Substitutions in a nanobody against a probable iron transport protein

The target was a protein from Clostridia that is probably involved in Fe2+ transport. The sequence used may represent a single domain of it.

Target sequence: MLKKGGIVLPLSMLPPGKKAVVVDIIGGESIRRRLIDMGIVRGVEILVVKNDVGPLIVGVGEMRFALGFGMAQKILVEEL

Starting nanobody (VHH): QVQLVESGGGLVQAGGSLRLSCAASGYTSSIYQMGWFRQAPGKEREGVAAMSMASGRTLYADSVKGRFTISRDKGKNTVYLQMDSLKPEDTATYYCAALQRLRSGSFEIQWGQGTQVTVSS

A model of the two together, with the target as the first chain:
């Protein structure tokens, strides 16, 4: 849930080790469905595991996923 | 639709200062947050600073904390980035961004055209 006045940023811009909550996904139904299959929906907590070279590695619960930079830019989050 | 106009970029020697500004026009009542991003050649665009327009809360990248300050005009959708103690690694195209929250609750990001900042040693 978005805090009033909180800072929102694309997931691609969080450093490794940071946790965040999904506040929105900016994109069409195709990208939303792909993210839903990974458990990435509004209100879900994401851990950024790796964000230095190549795709982002993120954690959703115990699951780990590789996200391309373009896809990660469409996931808006609020840092915890 | 919101339009963003950046200004204040230029060439400066290391240790110097620049002040960027970004004025938003159009449907500005929907703007939730404004901020600055930068992109050096061959690198991904990275966040530099952001400010909530509702609360005035700010966030800075670790690489610029203590050197850069985001601020705004009271009651306006114009934000500034004061960049002090500039380093050659700060060389980049700097983009203003506005995060709009639509009536549906969805967000859109609007980008400026960018302004070049070059820091010479």

Residues are numbered sequentially along each chain, not by an antibody scheme. The site included the target's N-terminal loop, around L2 to P10, and a neighbouring patch formed by strand residues V23, D24 and L76 and loop residue I26. In the starting design, the nanobody's CDR1 and CDR2 lay against the N-terminal loop, CDR3 reached both that loop and the strands, and the framework met target F69 on a helix. All structures and binding effects described here were computed, and experiments would be needed to confirm them.

Candidate 1. The substitution S106R, in CDR3, gave a higher predicted affinity than the starting design. Serine had only grazed target D24, whereas the longer arginine lay against it and formed a salt bridge. This also placed a positive charge near target R32 and R42, but the pairing with the aspartate apparently outweighed any repulsion. S106R was carried forward in the best design so far.

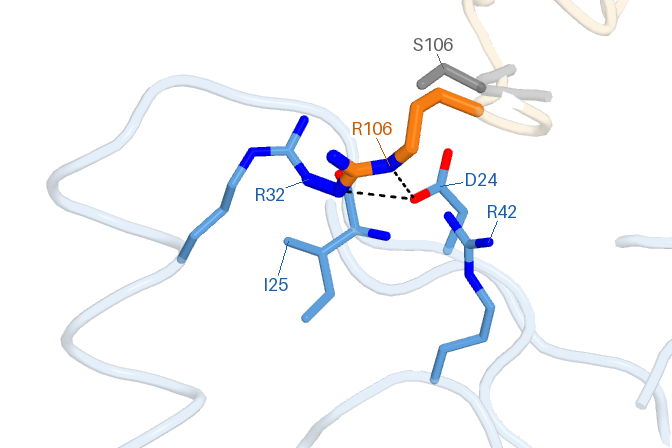
S106R beside target D24, I25, R32 and R42, with the old side chain in gray, the new one in orange and target residues in blue. The close-ups each come from a single predicted structure, whose polar contacts are dashed; the text follows the consensus of the predictions, so the two can differ.

Candidate 2. With Y32L in CDR1, predicted affinity was much lower than for the best design so far. The tyrosine had rested against target L2, G6 and V8 and hydrogen-bonded to the backbone of K3 and G6. Leucine is shorter and has no polar group, so it probably could not hold the loop in the same way. The variant could not be placed reliably on the target, and Y32 was kept.

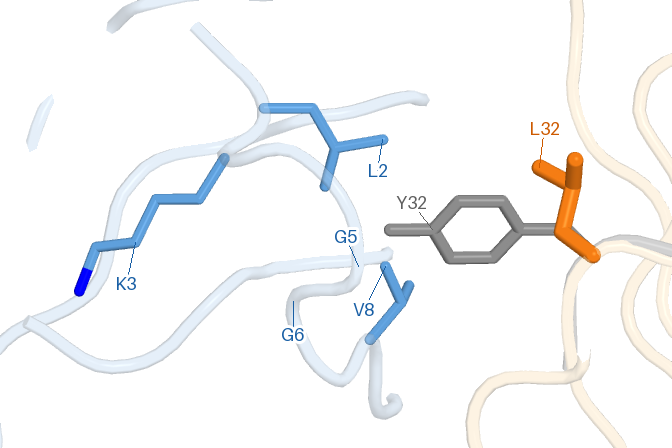
Y32L overlaid on the earlier design's pose, with target L2, K3, G5, G6 and V8.

Candidate 3. R106Y, in CDR3, lowered predicted affinity sharply. Tyrosine is large and can form hydrogen bonds, but it lacks the positive charge that arginine had paired with target D24. Loss of that salt bridge was the likely cause, although the modelled complex was too uncertain to show where the ring went. Arginine stayed.

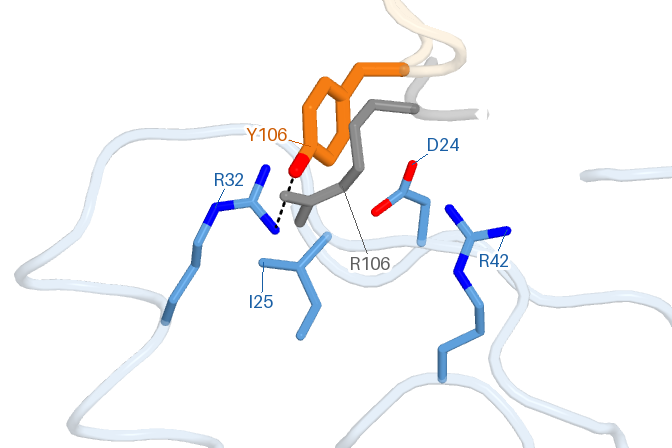
R106Y with target D24, I25, R32 and R42.

Candidate 4. Y32N put a small polar residue in CDR1, and predicted affinity was far lower. An asparagine amide can bond to backbone in principle, but it has neither tyrosine's reach toward target K3 and G6 nor its broad surface for L2 and V8. No dependable binding arrangement emerged. Polarity alone seemed insufficient here, and the substitution was dropped.

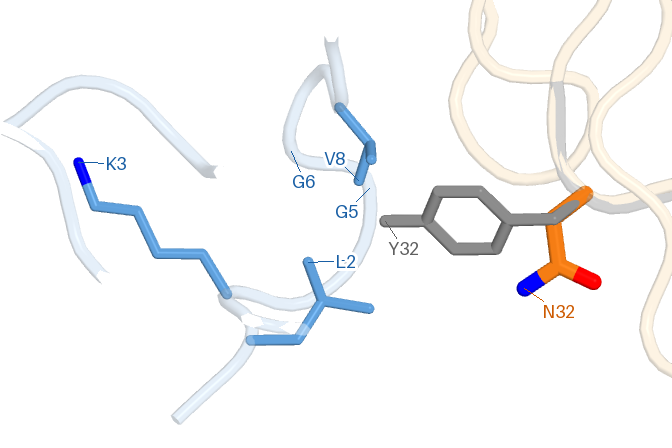
Y32N superimposed on the earlier design's pose, near target L2, K3, G5, G6 and V8.

Candidate 5. Predicted affinity was essentially unchanged by G105A in CDR3. Glycine had made only glancing contact with target R42, and alanine did the same. The position appeared to have room for a methyl group but nothing useful for it to meet, so the best design so far retained glycine.

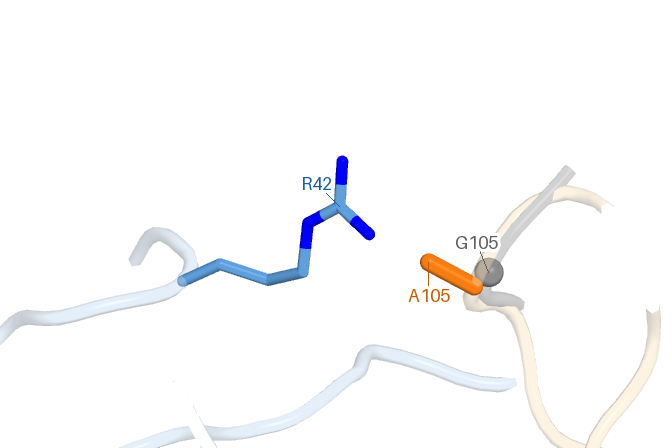
G105A next to target R42.

Candidate 6. The CDR2 substitution R57K left predicted affinity about the same. Arginine had brushed target G5 and I7, while lysine settled against I7. Both side chains are long, flexible and positively charged, with a hydrocarbon stem that can lie along an isoleucine, which may explain why either served. R57 was retained.

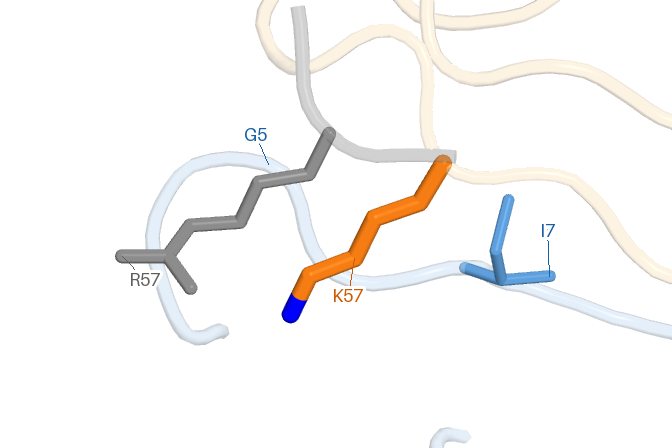
R57K with target G5 and I7.

Candidate 7. L99S, in CDR3, resulted in a much lower predicted affinity. Leucine had made a hydrophobic contact with target V8, a residue also touched by the nanobody's CDR1. A small, polar serine would probably leave a gap in this cluster, although the variant yielded no trustworthy structure in which to check. Leucine was kept.

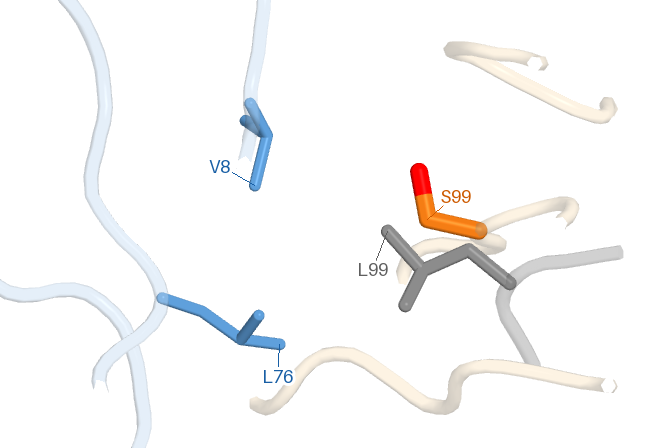
L99S with target V8 and L76.

Candidate 8. Predicted affinity was lower with Y32R in CDR1. Arginine has length and hydrogen-bond donors, but it replaces an aromatic ring with a flexible, charged chain. Its position on the target was uncertain in this design, so it was unclear whether it preserved any of tyrosine's contacts with target L2, K3, G6 and V8. The substitution was not adopted.

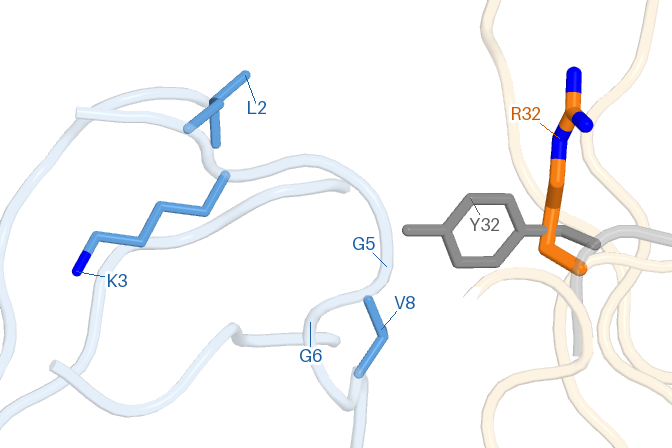
Y32R with target L2, K3, G5, G6 and V8.

Candidate 9. F107T, in CDR3, also gave a lower predicted affinity. Phenylalanine had covered target L2, V23, D24 and L76, and its backbone had hydrogen-bonded to D24. Threonine could in principle keep a backbone bond, but it is probably too small and polar to cover this mostly hydrophobic patch. Its own contacts could not be assigned reliably, and F107 remained.

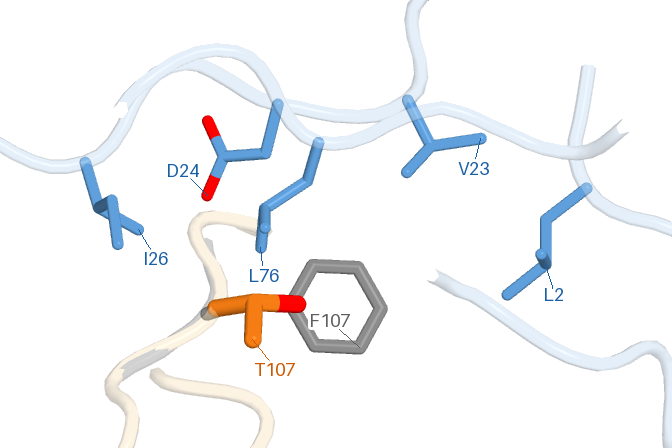
F107T overlaid on the earlier design's pose, among target L2, V23, D24, I26 and L76.

Candidate 10. When R106I was introduced into CDR3, predicted affinity came out far lower. The branched, nonpolar isoleucine could offer no salt bridge to target D24, and no well-defined complex was obtained. Serine, tyrosine and isoleucine had now all fared worse than arginine, suggesting that charge and reach mattered more here than bulk. Arginine was again retained.

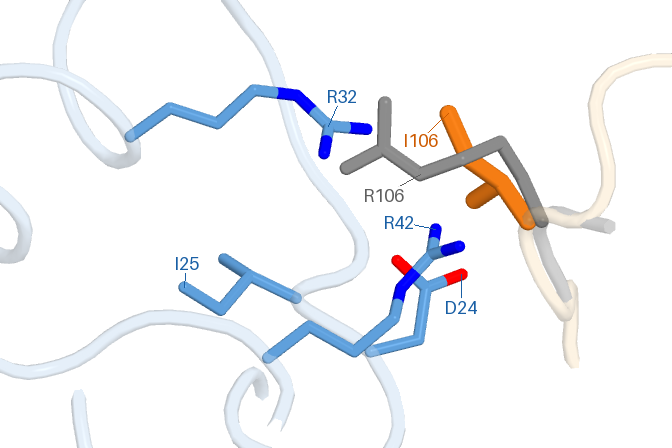
R106I placed on the earlier design's pose, with target D24, I25, R32 and R42.

Candidate 11. R57W, in CDR2, made predicted affinity much lower. Arginine had touched target G5 and I7 only lightly, so lost contacts did not explain a drop this large, and the variant's placement was unreliable. Since lysine had been tolerated, the position may need flexibility or positive charge, or it may lack room for a rigid indole ring. The candidate was set aside.

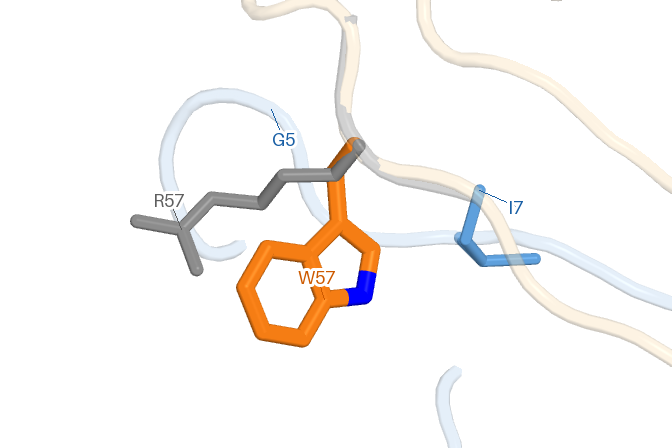
R57W superimposed on the earlier design's pose, beside target G5 and I7.

Candidate 12. With L59F in CDR2, predicted affinity was higher. Leucine had reached only target I7, whereas phenylalanine kept that contact and extended to L9 and M13. The larger ring probably helped by covering more of this hydrophobic surface, where the N-terminal loop leads into a helix. The best design so far now carried L59F and S106R.

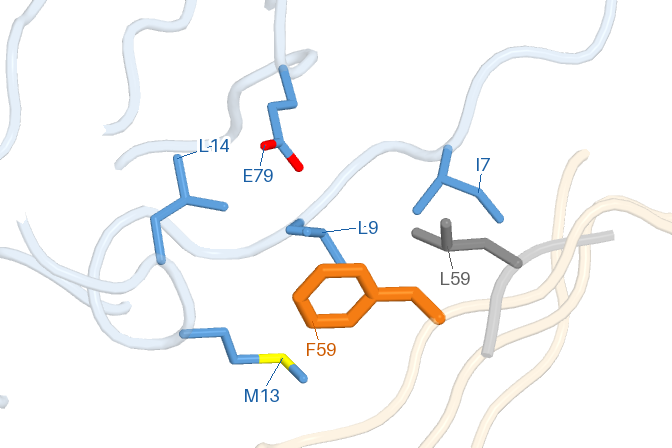
L59F with target I7, L9, M13, L14 and E79.

Candidate 13. Q33I, in CDR1, had a far lower predicted affinity than this updated design. Glutamine had both leaned on target V8 and hydrogen-bonded to its backbone. Isoleucine might suit the valine side chain, but it cannot supply that bond, which may have been the decisive loss. The new contacts were too uncertain to interpret, and Q33 stayed.

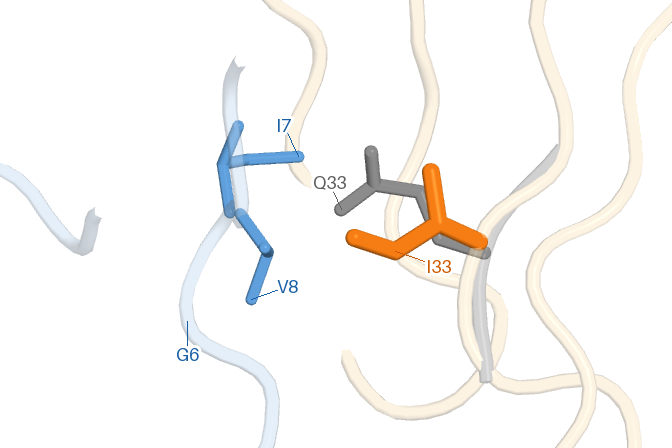
Q33I overlaid on the earlier design's pose, with target G6, I7 and V8.

Candidate 14. Y32F removed just a hydroxyl group from CDR1, and predicted affinity was lower. The ring still met target L2 and V8, but the contacts with G5 and G6 and the hydrogen bonds to the K3 and G6 backbone disappeared. Nanobody S52 also lost its bond to the backbone of target G5. The hydroxyl therefore seemed to help seat the loop against both CDR1 and CDR2, and tyrosine was kept.

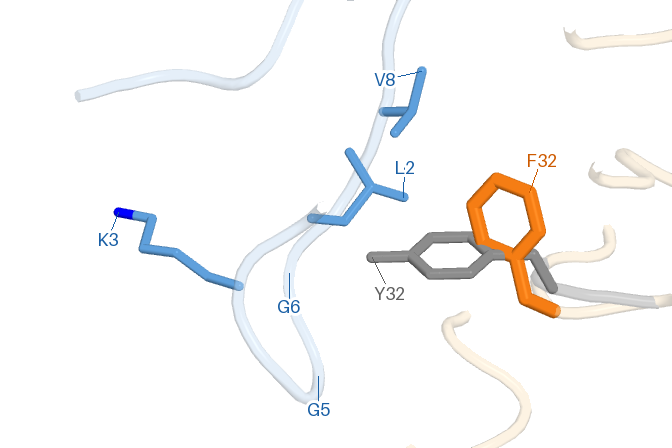
Y32F beside target L2, K3, G5, G6 and V8.

Candidate 15. S55A, in CDR2, produced no appreciable change in predicted affinity. Alanine stayed against target G5 but lost serine's hydrogen bond to its backbone, and nanobody Y32 lost its bond to target K3. These particular bonds appeared dispensable, perhaps because the remaining ones still held the loop. The best design so far kept serine.

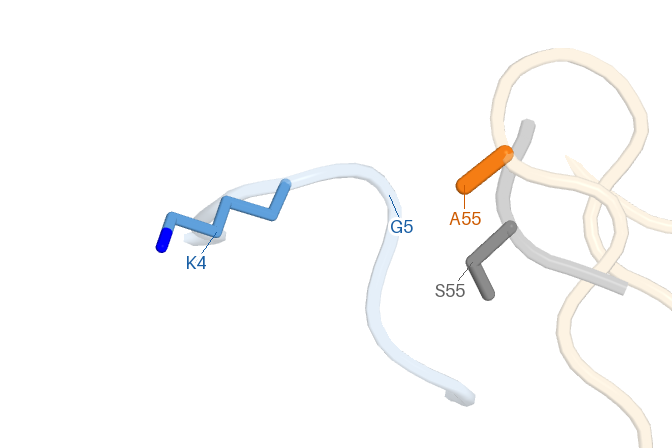
S55A with target K4 and G5.

Candidate 16. Predicted affinity was higher after I109Y in CDR3. Both isoleucine and tyrosine rested on target I26. Elsewhere, nanobody Y32 lost its bond to the target K3 backbone, and nanobody F107 lost contact with target V23. The broad ring may have fitted I26 better, but the contacts alone did not account for the gain. I109Y joined L59F and S106R in the best design so far.

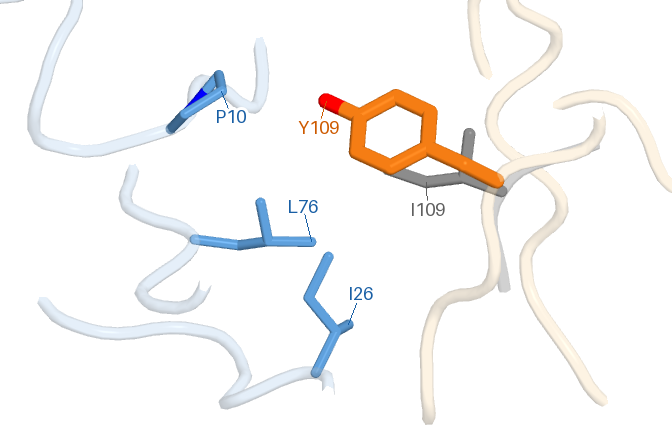
I109Y with target P10, I26 and L76.

Candidate 17. Y32R was tried again in CDR1, now alongside L59F and I109Y, and predicted affinity was about level with the best design so far. Tyrosine had contacted target L2, G6 and V8 and bonded to the G6 backbone. Arginine kept the V8 contact and bonded to the backbone of both K3 and G6, while nanobody R101 gained contact with target L2 and nanobody F107 regained target V23. The contrast with candidate 8 suggested that the surrounding interface now accommodated arginine, although the roles of L59F and I109Y could not be separated. Tyrosine was retained.

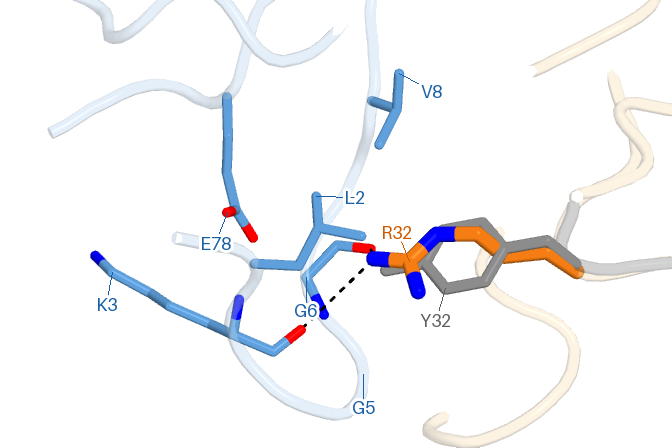
Y32R with target L2, K3, G5, G6, V8 and E78.

The best design overall was candidate 16, which combined L59F, S106R and I109Y. Its predicted affinity was much higher than that of the starting nanobody, and its interface was modelled with confidence.

Final sequence: QVQLVESGGGLVQAGGSLRLSCAASGYTSSIYQMGWFRQAPGKEREGVAAMSMASGRTFYADSVKGRFTISRDKGKNTVYLQMDSLKPEDTATYYCAALQRLRSGRFEYQWGQGTQVTVSS

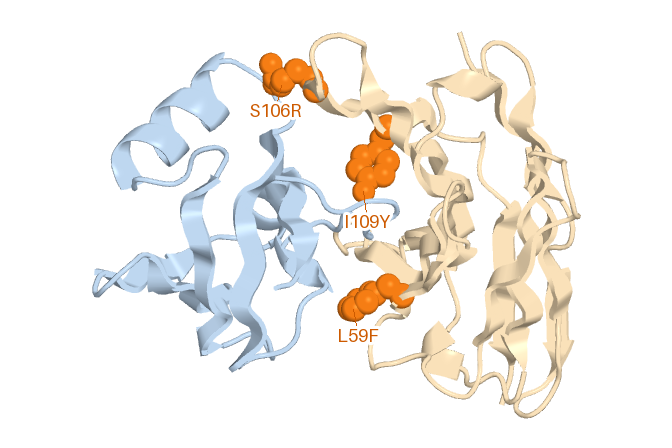
The whole final complex, with the target in pale blue, the nanobody in pale orange and the side chains that differ from the start as orange spheres.

Along the target's N-terminal loop, the predictions favored side chains able to reach the backbone and hydrogen-bond to it. Nanobody Q33 did this at target V8, and Y32 at target G6. Position 32 seemed to need both length and a donor group, since leucine, asparagine and phenylalanine all fell short and arginine matched tyrosine only in the later design. Nanobody S52 and S55 bonded to target G5, although the S55 hydroxyl was expendable.

On the hydrophobic surfaces, the predictions favored substantial nonpolar or aromatic side chains. In the final model, nanobody L99 sat on target V8, F59 on target L9, M13 and L14, F107 on target L76 and D24, and Y109 on target I26. The preferred partner for target D24 was arginine at position 106, which formed a salt bridge despite nearby positive charges and also bonded to the backbone of target I25. The framework added contacts with target P10, F69 and Q73, whose importance was not tested.

The changes to avoid, by these predictions, were small polar residues at nanobody positions 99 and 107, uncharged replacements at 106, loss of side-chain hydrogen bonding at 32 or 33, and tryptophan at 57, where a flexible arginine or lysine served about equally well.